User: How does this nanobody sit on its target, a BrnT family toxin from Alphaproteobacteria?

Target: MALAAGGGYGDDTHAACPGWLAERICRNNFVVTTRFEWDPAKAASNLRKHGIGFESAVRVFADPFLLTAPDRVEGGELRWKAIGSIGDIAVLLVVHTITERDEDGREIEIVRIISARRADRTERRRYERESRPFRR

Starting design: QVQLQESGGGLVQPGGSLRLSCAASGLTSSLNTMSWYRQAPGKERELVATTFSVGDITQYADSVKGRFTISRDNAKNTVSLQMNSLKPEDTAVYYCNLKALGRRGRYEYWGQGTQVTVSS

Backbone model:
Amino acid sequence: MALAAGGGYGDDTHAACPGWLAERICRNNFVVTTRFEWDPAKAASNLRKHGIGFESAVRVFADPFLLTAPDRVEGGELRWKAIGSIGDIAVLLVVHTITERDEDGREIEIVRIISARRADRTERRRYERESRPFRR
Amino acid sequence: QVQLQESGGGLVQPGGSLRLSCAASGLTSSLNTMSWYRQAPGKERELVATTFSVGDITQYADSVKGRFTISRDNAKNTVSLQMNSLKPEDTAVYYCNLKALGRRGRYEYWGQGTQVTVSS
């Protein structure tokens, strides 16, 4: 599944150039060089298993308090875990990769979402503890 | 290496305005947040406003909503903070922050800070 189908941008700004997810229509100041991608079968499985759509999961990357750490190497590919908030509703743990792809002689960054779930109690407490000094 | 260059701080009377600017050089990642933080004497550094490199996603501390506007020029990797209706409580050192996500992980960079003083 391509980024264009992978959905929109965050949804806190209605107008939107949907940027990273529906990149095809970007206004001047919203042209993106980052693309989010995922396997549609994994997205469907993740939604059934965890109740989290990957379109929502990408919103964690807009969180200024995002925590990230290496997860593991699988198939020669380094995977990352990211813990971040989507609004005030949920703290998620998202497993992803970051790679580069050459398109039209320019390099773009591809963030591939592998899985997403709500953070467990320990993960959420860590996120809140590490972000609390900077919160209002 | 990434460097953040801040400008625009100063002394202003209550109700006045200032515009802070921060330019990032050496940035090789397109996925990042750029933020302004502030720290008043005796207090912890706090987030003031943040903007994301993808889409028009911004976030503000409640204490500054409606008075401060963050804006971003991705072509120049520059973020600005327009501060209107300034109050003595806004007095602080303001820091530019960049958090970039790349193939080797997340990197964080801070500027040196610029003083904003709101004095009656």
């Amino acid at each position: 599944m391509a980024l264009a189908a992978g959905g929109g941008y965050g949804d806190d700004t209605h107008a939107a150039c949907p940027g990273w997810l529906a990149e095809r229509i970007c206004r001047n100041n919203f042209v993106v060089t980052t693309r989010f991608e995922w396997d549609p079968a994994k997205a469907a499985s993740n939604l059934r298993k965890h109740g989290i759509g990957f379109e929502s999961a990408v919103r964690v990357f807009a969180d200024p308090f995002l925590l990230t750490a290496p997860d593991r190497v699988e198939g020669g590919e380094l995977r990352w875990k990211a813990i971040g908030s989507i609004g005030d509703i949920a703290v998620l743990l998202v497993v992803h990769t970051i790679t580069e792809r050459d398109e039209d002689g320019r390099e773009i960054e591809i963030v591939r979402i592998i899985s997403a779930r709500r953070a467990d109690r320990t993960e959420r407490r860590r996120y809140e503890r590490e972000s609390r000094p900077f919160r209002r | 290496q990434v460097q953040l260059q801040e400008s625009g701080g100063g002394l202003v009377q209550p109700g006045g305005s200032l515009r802070l600017s921060c330019a990032a050089s050496g940035l090789t990642s397109s996925l990042n947040t750029m933020s302004w933080y502030r720290q008043a004497p005796g207090k912890e550094r706090e987030l003031v406003a943040t903007t994301f490199s993808v889409g028009d996603i911004t976030q503000y501390a409640d204490s500054v909503k409606g008075r401060f506007t963050i804006s971003r020029d991705n072509a120049k990797n520059t973020v600005s903070l327009q501060m209107n209706s300034l109050k003595p409580e806004d007095t602080a050192v303001y820091y530019c922050n960049l958090k970039a996500l790349g193939r080797r992980g997340r990197y964080e960079y801070w500027g040196q800070g610029t003083q904003v003083t709101v004095s009656s």

Model: All structures and outcomes here are computed, not measured, and numbering is sequential along each chain. CDR1 hydrogen-bonds to the target's strand residues T33, T34 and E109. CDR2 covers the target's helical F61 and A62, CDR3 reaches its I98 and E100, and the framework meets its F65 and F134.

User: What does G102->L in CDR3 do?

Model: It is expected to reduce affinity sharply. Glycine only grazes the target's I98, and leucine leaves no reliable pose. The loop may need glycine's compactness or flexibility.

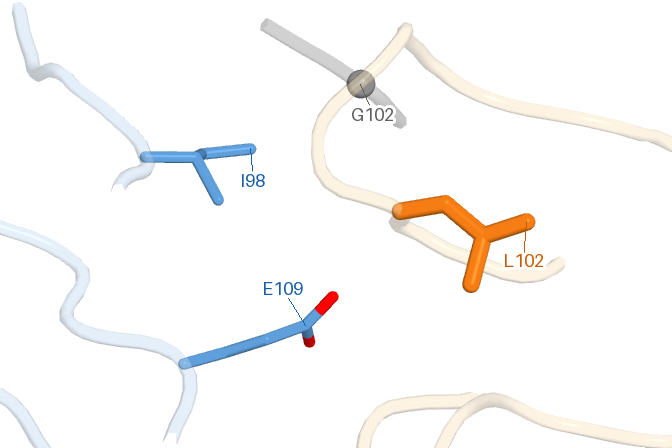
G102->L beside target I98 and E109, with the old side chain gray, the new one orange and target residues blue. Only one of the repeated predictions is pictured each time, with dashes for its possible hydrogen bonds; some don't hold up in repeat predictions, and the text doesn't count them.

User: And G102->H/R103->N?

Model: Predicted binding is weaker. H102 merely brushes the target's I98, E100 and E109. N103 still touches I98 but loses arginine's packing on T99 and E100 and its salt bridge to E100. Losing that charge pair plausibly hurts, though either substitution could be responsible.

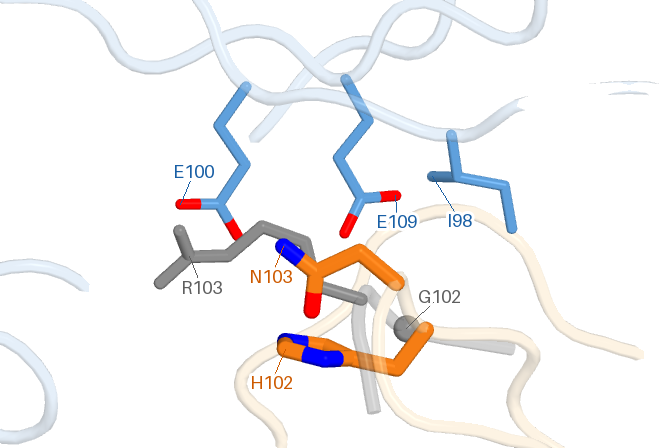
G102->H/R103->N near target I98, E100 and E109.

User: What about R104->G, further along CDR3?

Model: This is predicted to be very damaging. Arginine hardly touches the target's W80, yet the glycine variant has no dependable placement. So light a contact does not explain the loss.

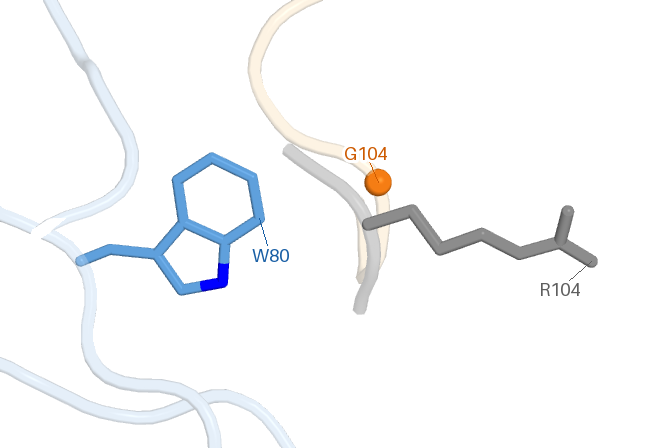
R104->G next to target W80.

User: How does F52->Y in CDR2 fare?

Model: It is predicted to weaken binding greatly. Phenylalanine lies against the target's F61 and A62, while tyrosine yields no convincing complex. This nonpolar patch may not accommodate a hydroxyl.

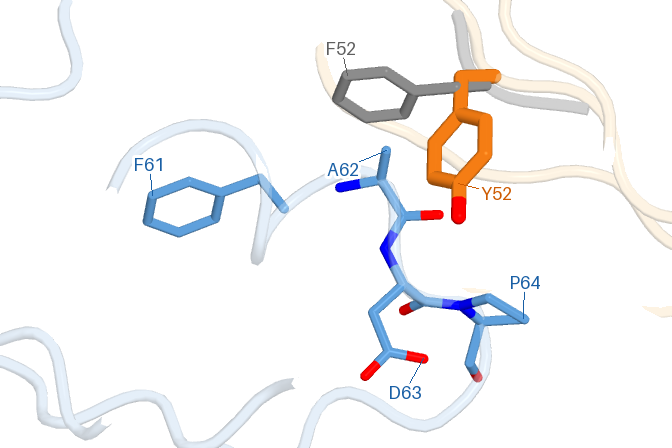
F52->Y by target F61, A62, D63 and P64.

User: What happens with N32->Y/T58->I, in CDR1 and CDR2?

Model: The pair is expected to enhance affinity and becomes the best design so far. Neither position contacts the target steadily, before or after. The pose shifts, binder S30 gains a hydrogen bond to the target's T34 backbone, and binder L31 loses its backbone bond to E109. The benefit may be indirect and cannot be assigned to either substitution.

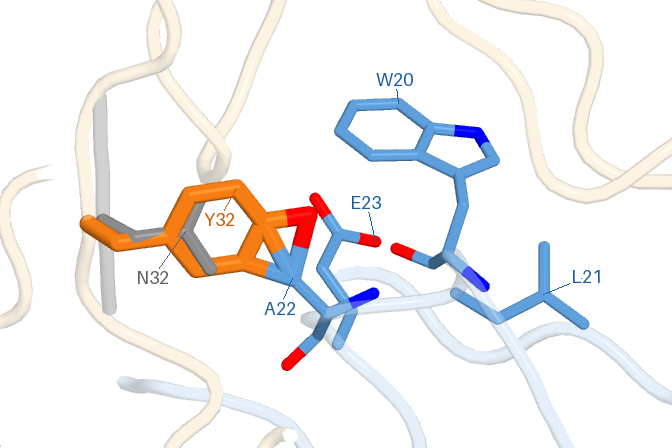
N32->Y near target W20, L21, A22 and E23.

User: On that design, what does V54->L in CDR2 do?

Model: Predicted binding is much weaker. Valine rests on the target's L3, T34 and F36, and with leucine the pose becomes uncertain. The longer side chain may fit poorly in this particular arrangement.

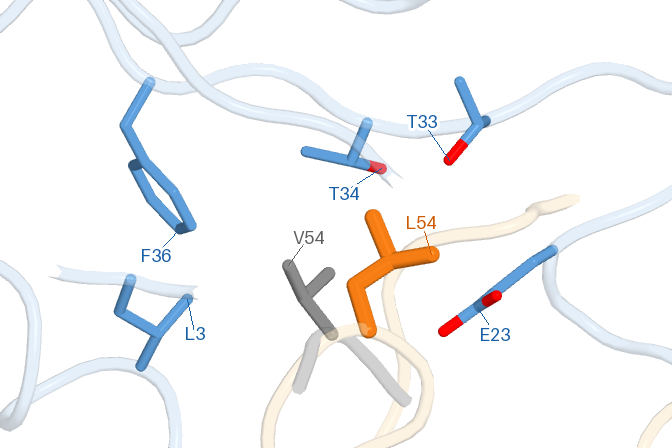
V54->L among target L3, T34 and F36.

User: And R106->H in CDR3?

Model: It is predicted to be very harmful. Histidine keeps arginine's hydrogen bond to the target's T68 but loses the packing on W80. The binder shifts, and its S29 no longer bonds to the target's E109. A short, rigid ring may suit this spot poorly.

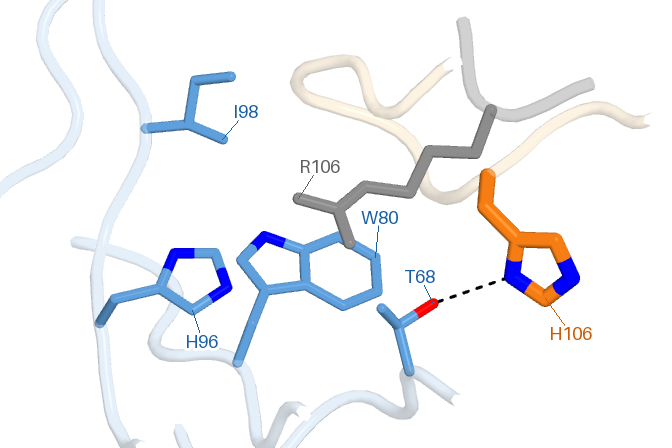
R106->H near target T68, W80 and H96.

User: What about L31->W in CDR1?

Model: A large drop in affinity is expected. Leucine nestles against the target's T34 and F61, whereas tryptophan gives no trustworthy pose, probably because it is too bulky.

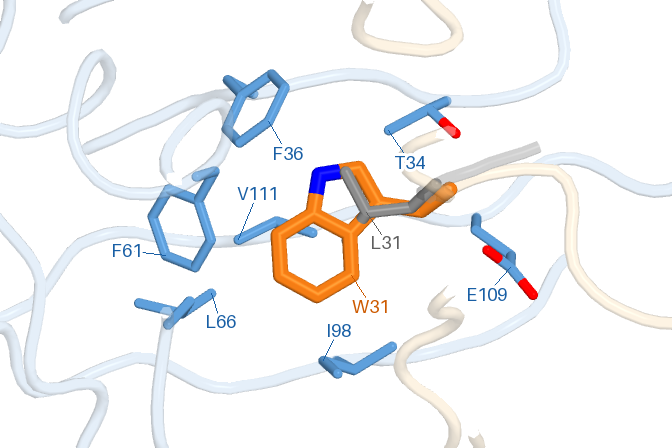
L31->W beside target T34, F36 and F61.

User: And its neighbour, S30->D?

Model: This is predicted to weaken binding severely. Serine packs against the target's V32 and T33 and hydrogen-bonds with T33, T34 and E109. The aspartate variant finds no clear placement. Its carboxylate cannot donate hydrogen bonds as a hydroxyl does, and may repel E109.

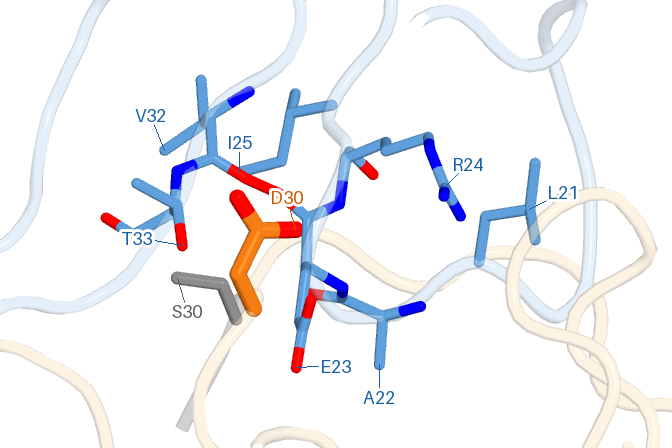
S30->D near target V32 and T33.

User: How does R106->Q compare?

Model: It is predicted to be advantageous, and it joins the best design so far. Arginine's bond to the target's T68 and packing on W80 give way to a hydrogen bond with the L66 backbone and packing on T68. As with histidine, the pose moves and binder S29 lets go of E109. The new backbone bond may be what separates the outcomes.

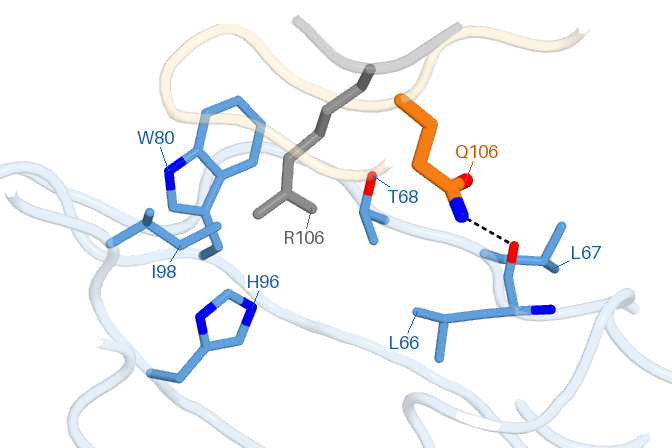
R106->Q by target L66, T68 and W80.

User: What does R104->P do to this design?

Model: Predicted binding is far weaker. Arginine again only skims the target's W80, and proline leaves the docking unresolved. Since glycine also fares badly, arginine may support the loop's shape.

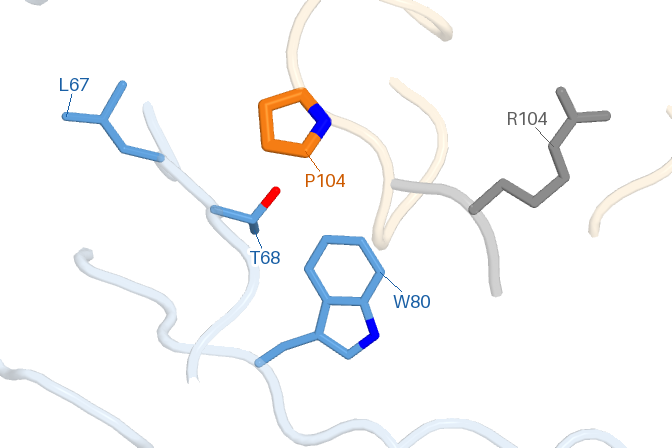
R104->P near target L67, T68 and W80.

User: What about V54->L now that Q106 is present?

Model: Here it is predicted to be tolerated, without improving anything, so valine stays. Both side chains lie on the target's T34 and F36. The pose shifts, and binder S30 loses its T33 packing, its own backbone's bond to T34 and its bond to E109. Leucine's cost evidently depends on the surrounding design, though the contacts do not show why.

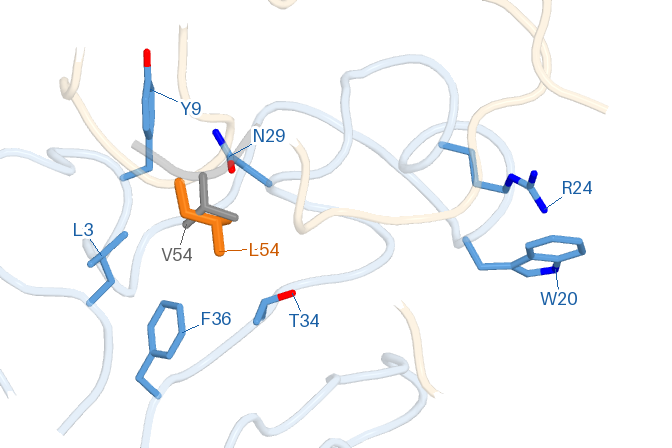
V54->L beside target T34 and F36.

User: And F52->D?

Model: It is expected to reduce affinity drastically. The ring covering the target's F61 and A62 is gone, and no credible pose emerges. As with tyrosine, added polarity seems ill suited to this patch.

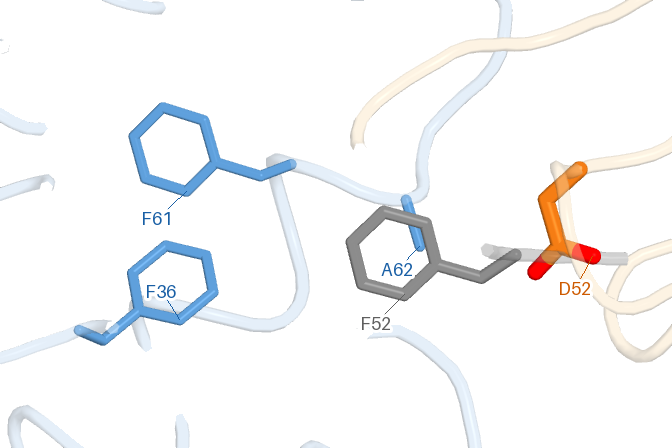
F52->D facing target F36, F61 and A62.

User: How about G105->Y in CDR3?

Model: The substitution is predicted to be highly damaging. Glycine makes only glancing contact with the target's W80, and the tyrosine variant cannot be placed reliably. A large ring may crowd the site or distort the loop.

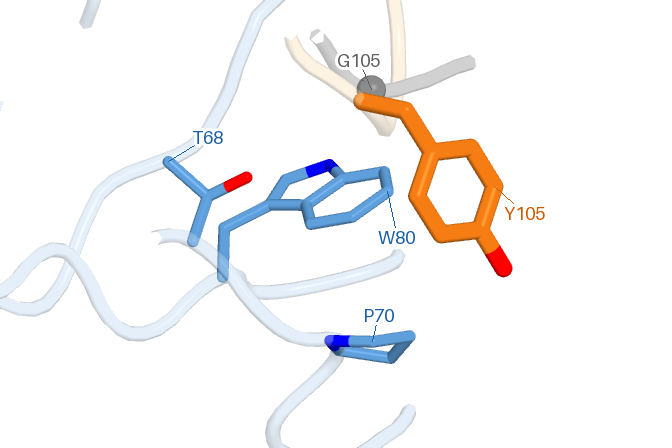
G105->Y near target T68, P70 and W80.

User: What does G55->L in CDR2 do?

Model: Predicted binding is stronger, making this the best design so far. Glycine has no lasting contact, while leucine lightly touches the target's V58. The pose shifts, bringing binder F52 onto the target's F36 and binder I57 onto R59. That added packing may matter more than leucine's own contact.

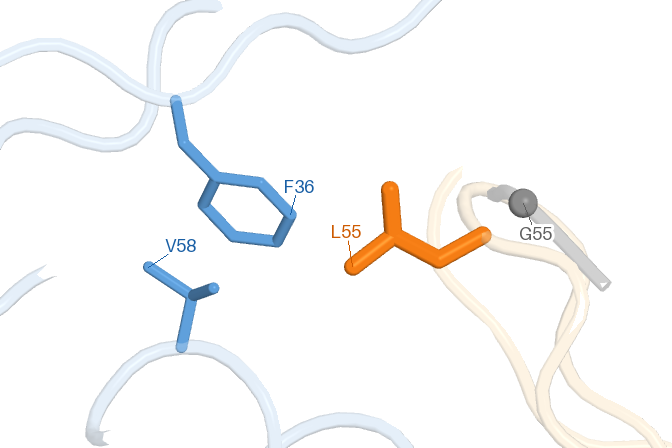
G55->L near target F36 and V58.

User: Which design comes out best overall, and what does this target want?

Model: The best carries N32->Y/G55->L/T58->I/R106->Q, with a confidently modelled interface and much stronger predicted binding than the start.

Final design: QVQLQESGGGLVQPGGSLRLSCAASGLTSSLYTMSWYRQAPGKERELVATTFSVLDIIQYADSVKGRFTISRDNAKNTVSLQMNSLKPEDTAVYYCNLKALGRRGQYEYWGQGTQVTVSS

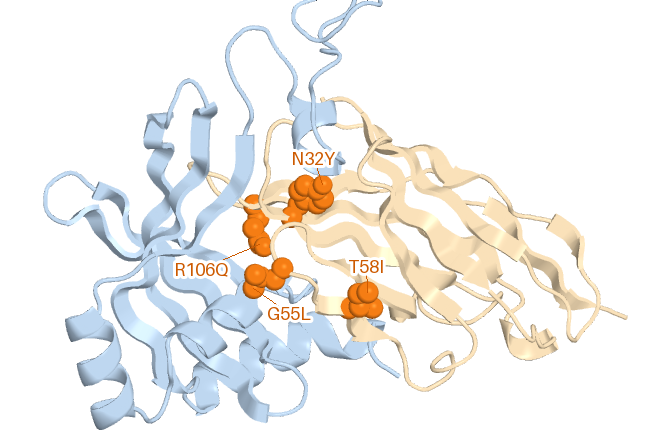
The final complex, with the target pale blue, the binder pale orange and changed side chains as orange spheres.

The predictions favor a nonpolar core over the target's T34, F36, F61 and A62, supplied by binder L31, F52, V54 and I57, with L55 added nearby. Binder Y32 ends up packing on and hydrogen-bonding to the target's W20, though it is never tested alone, and framework Y37 and L47 cover the target's F65 and F134.

Around that core, they favor a small hydroxyl at binder position 30 for the target's T33, T34 and E109, and glutamine at 106 for its L66 backbone. Binder R103 keeps its salt bridge to the target's E100, and K99 its bond to the P64 backbone.

They disfavor polar groups at binder position 52, negative charge at 30, a bulky ring at 31 and histidine at 106, while leucine at 54 is neutral at best. They also favor keeping binder G102, R104 and G105, which hardly touch the target yet whose tested replacements all weaken predicted binding.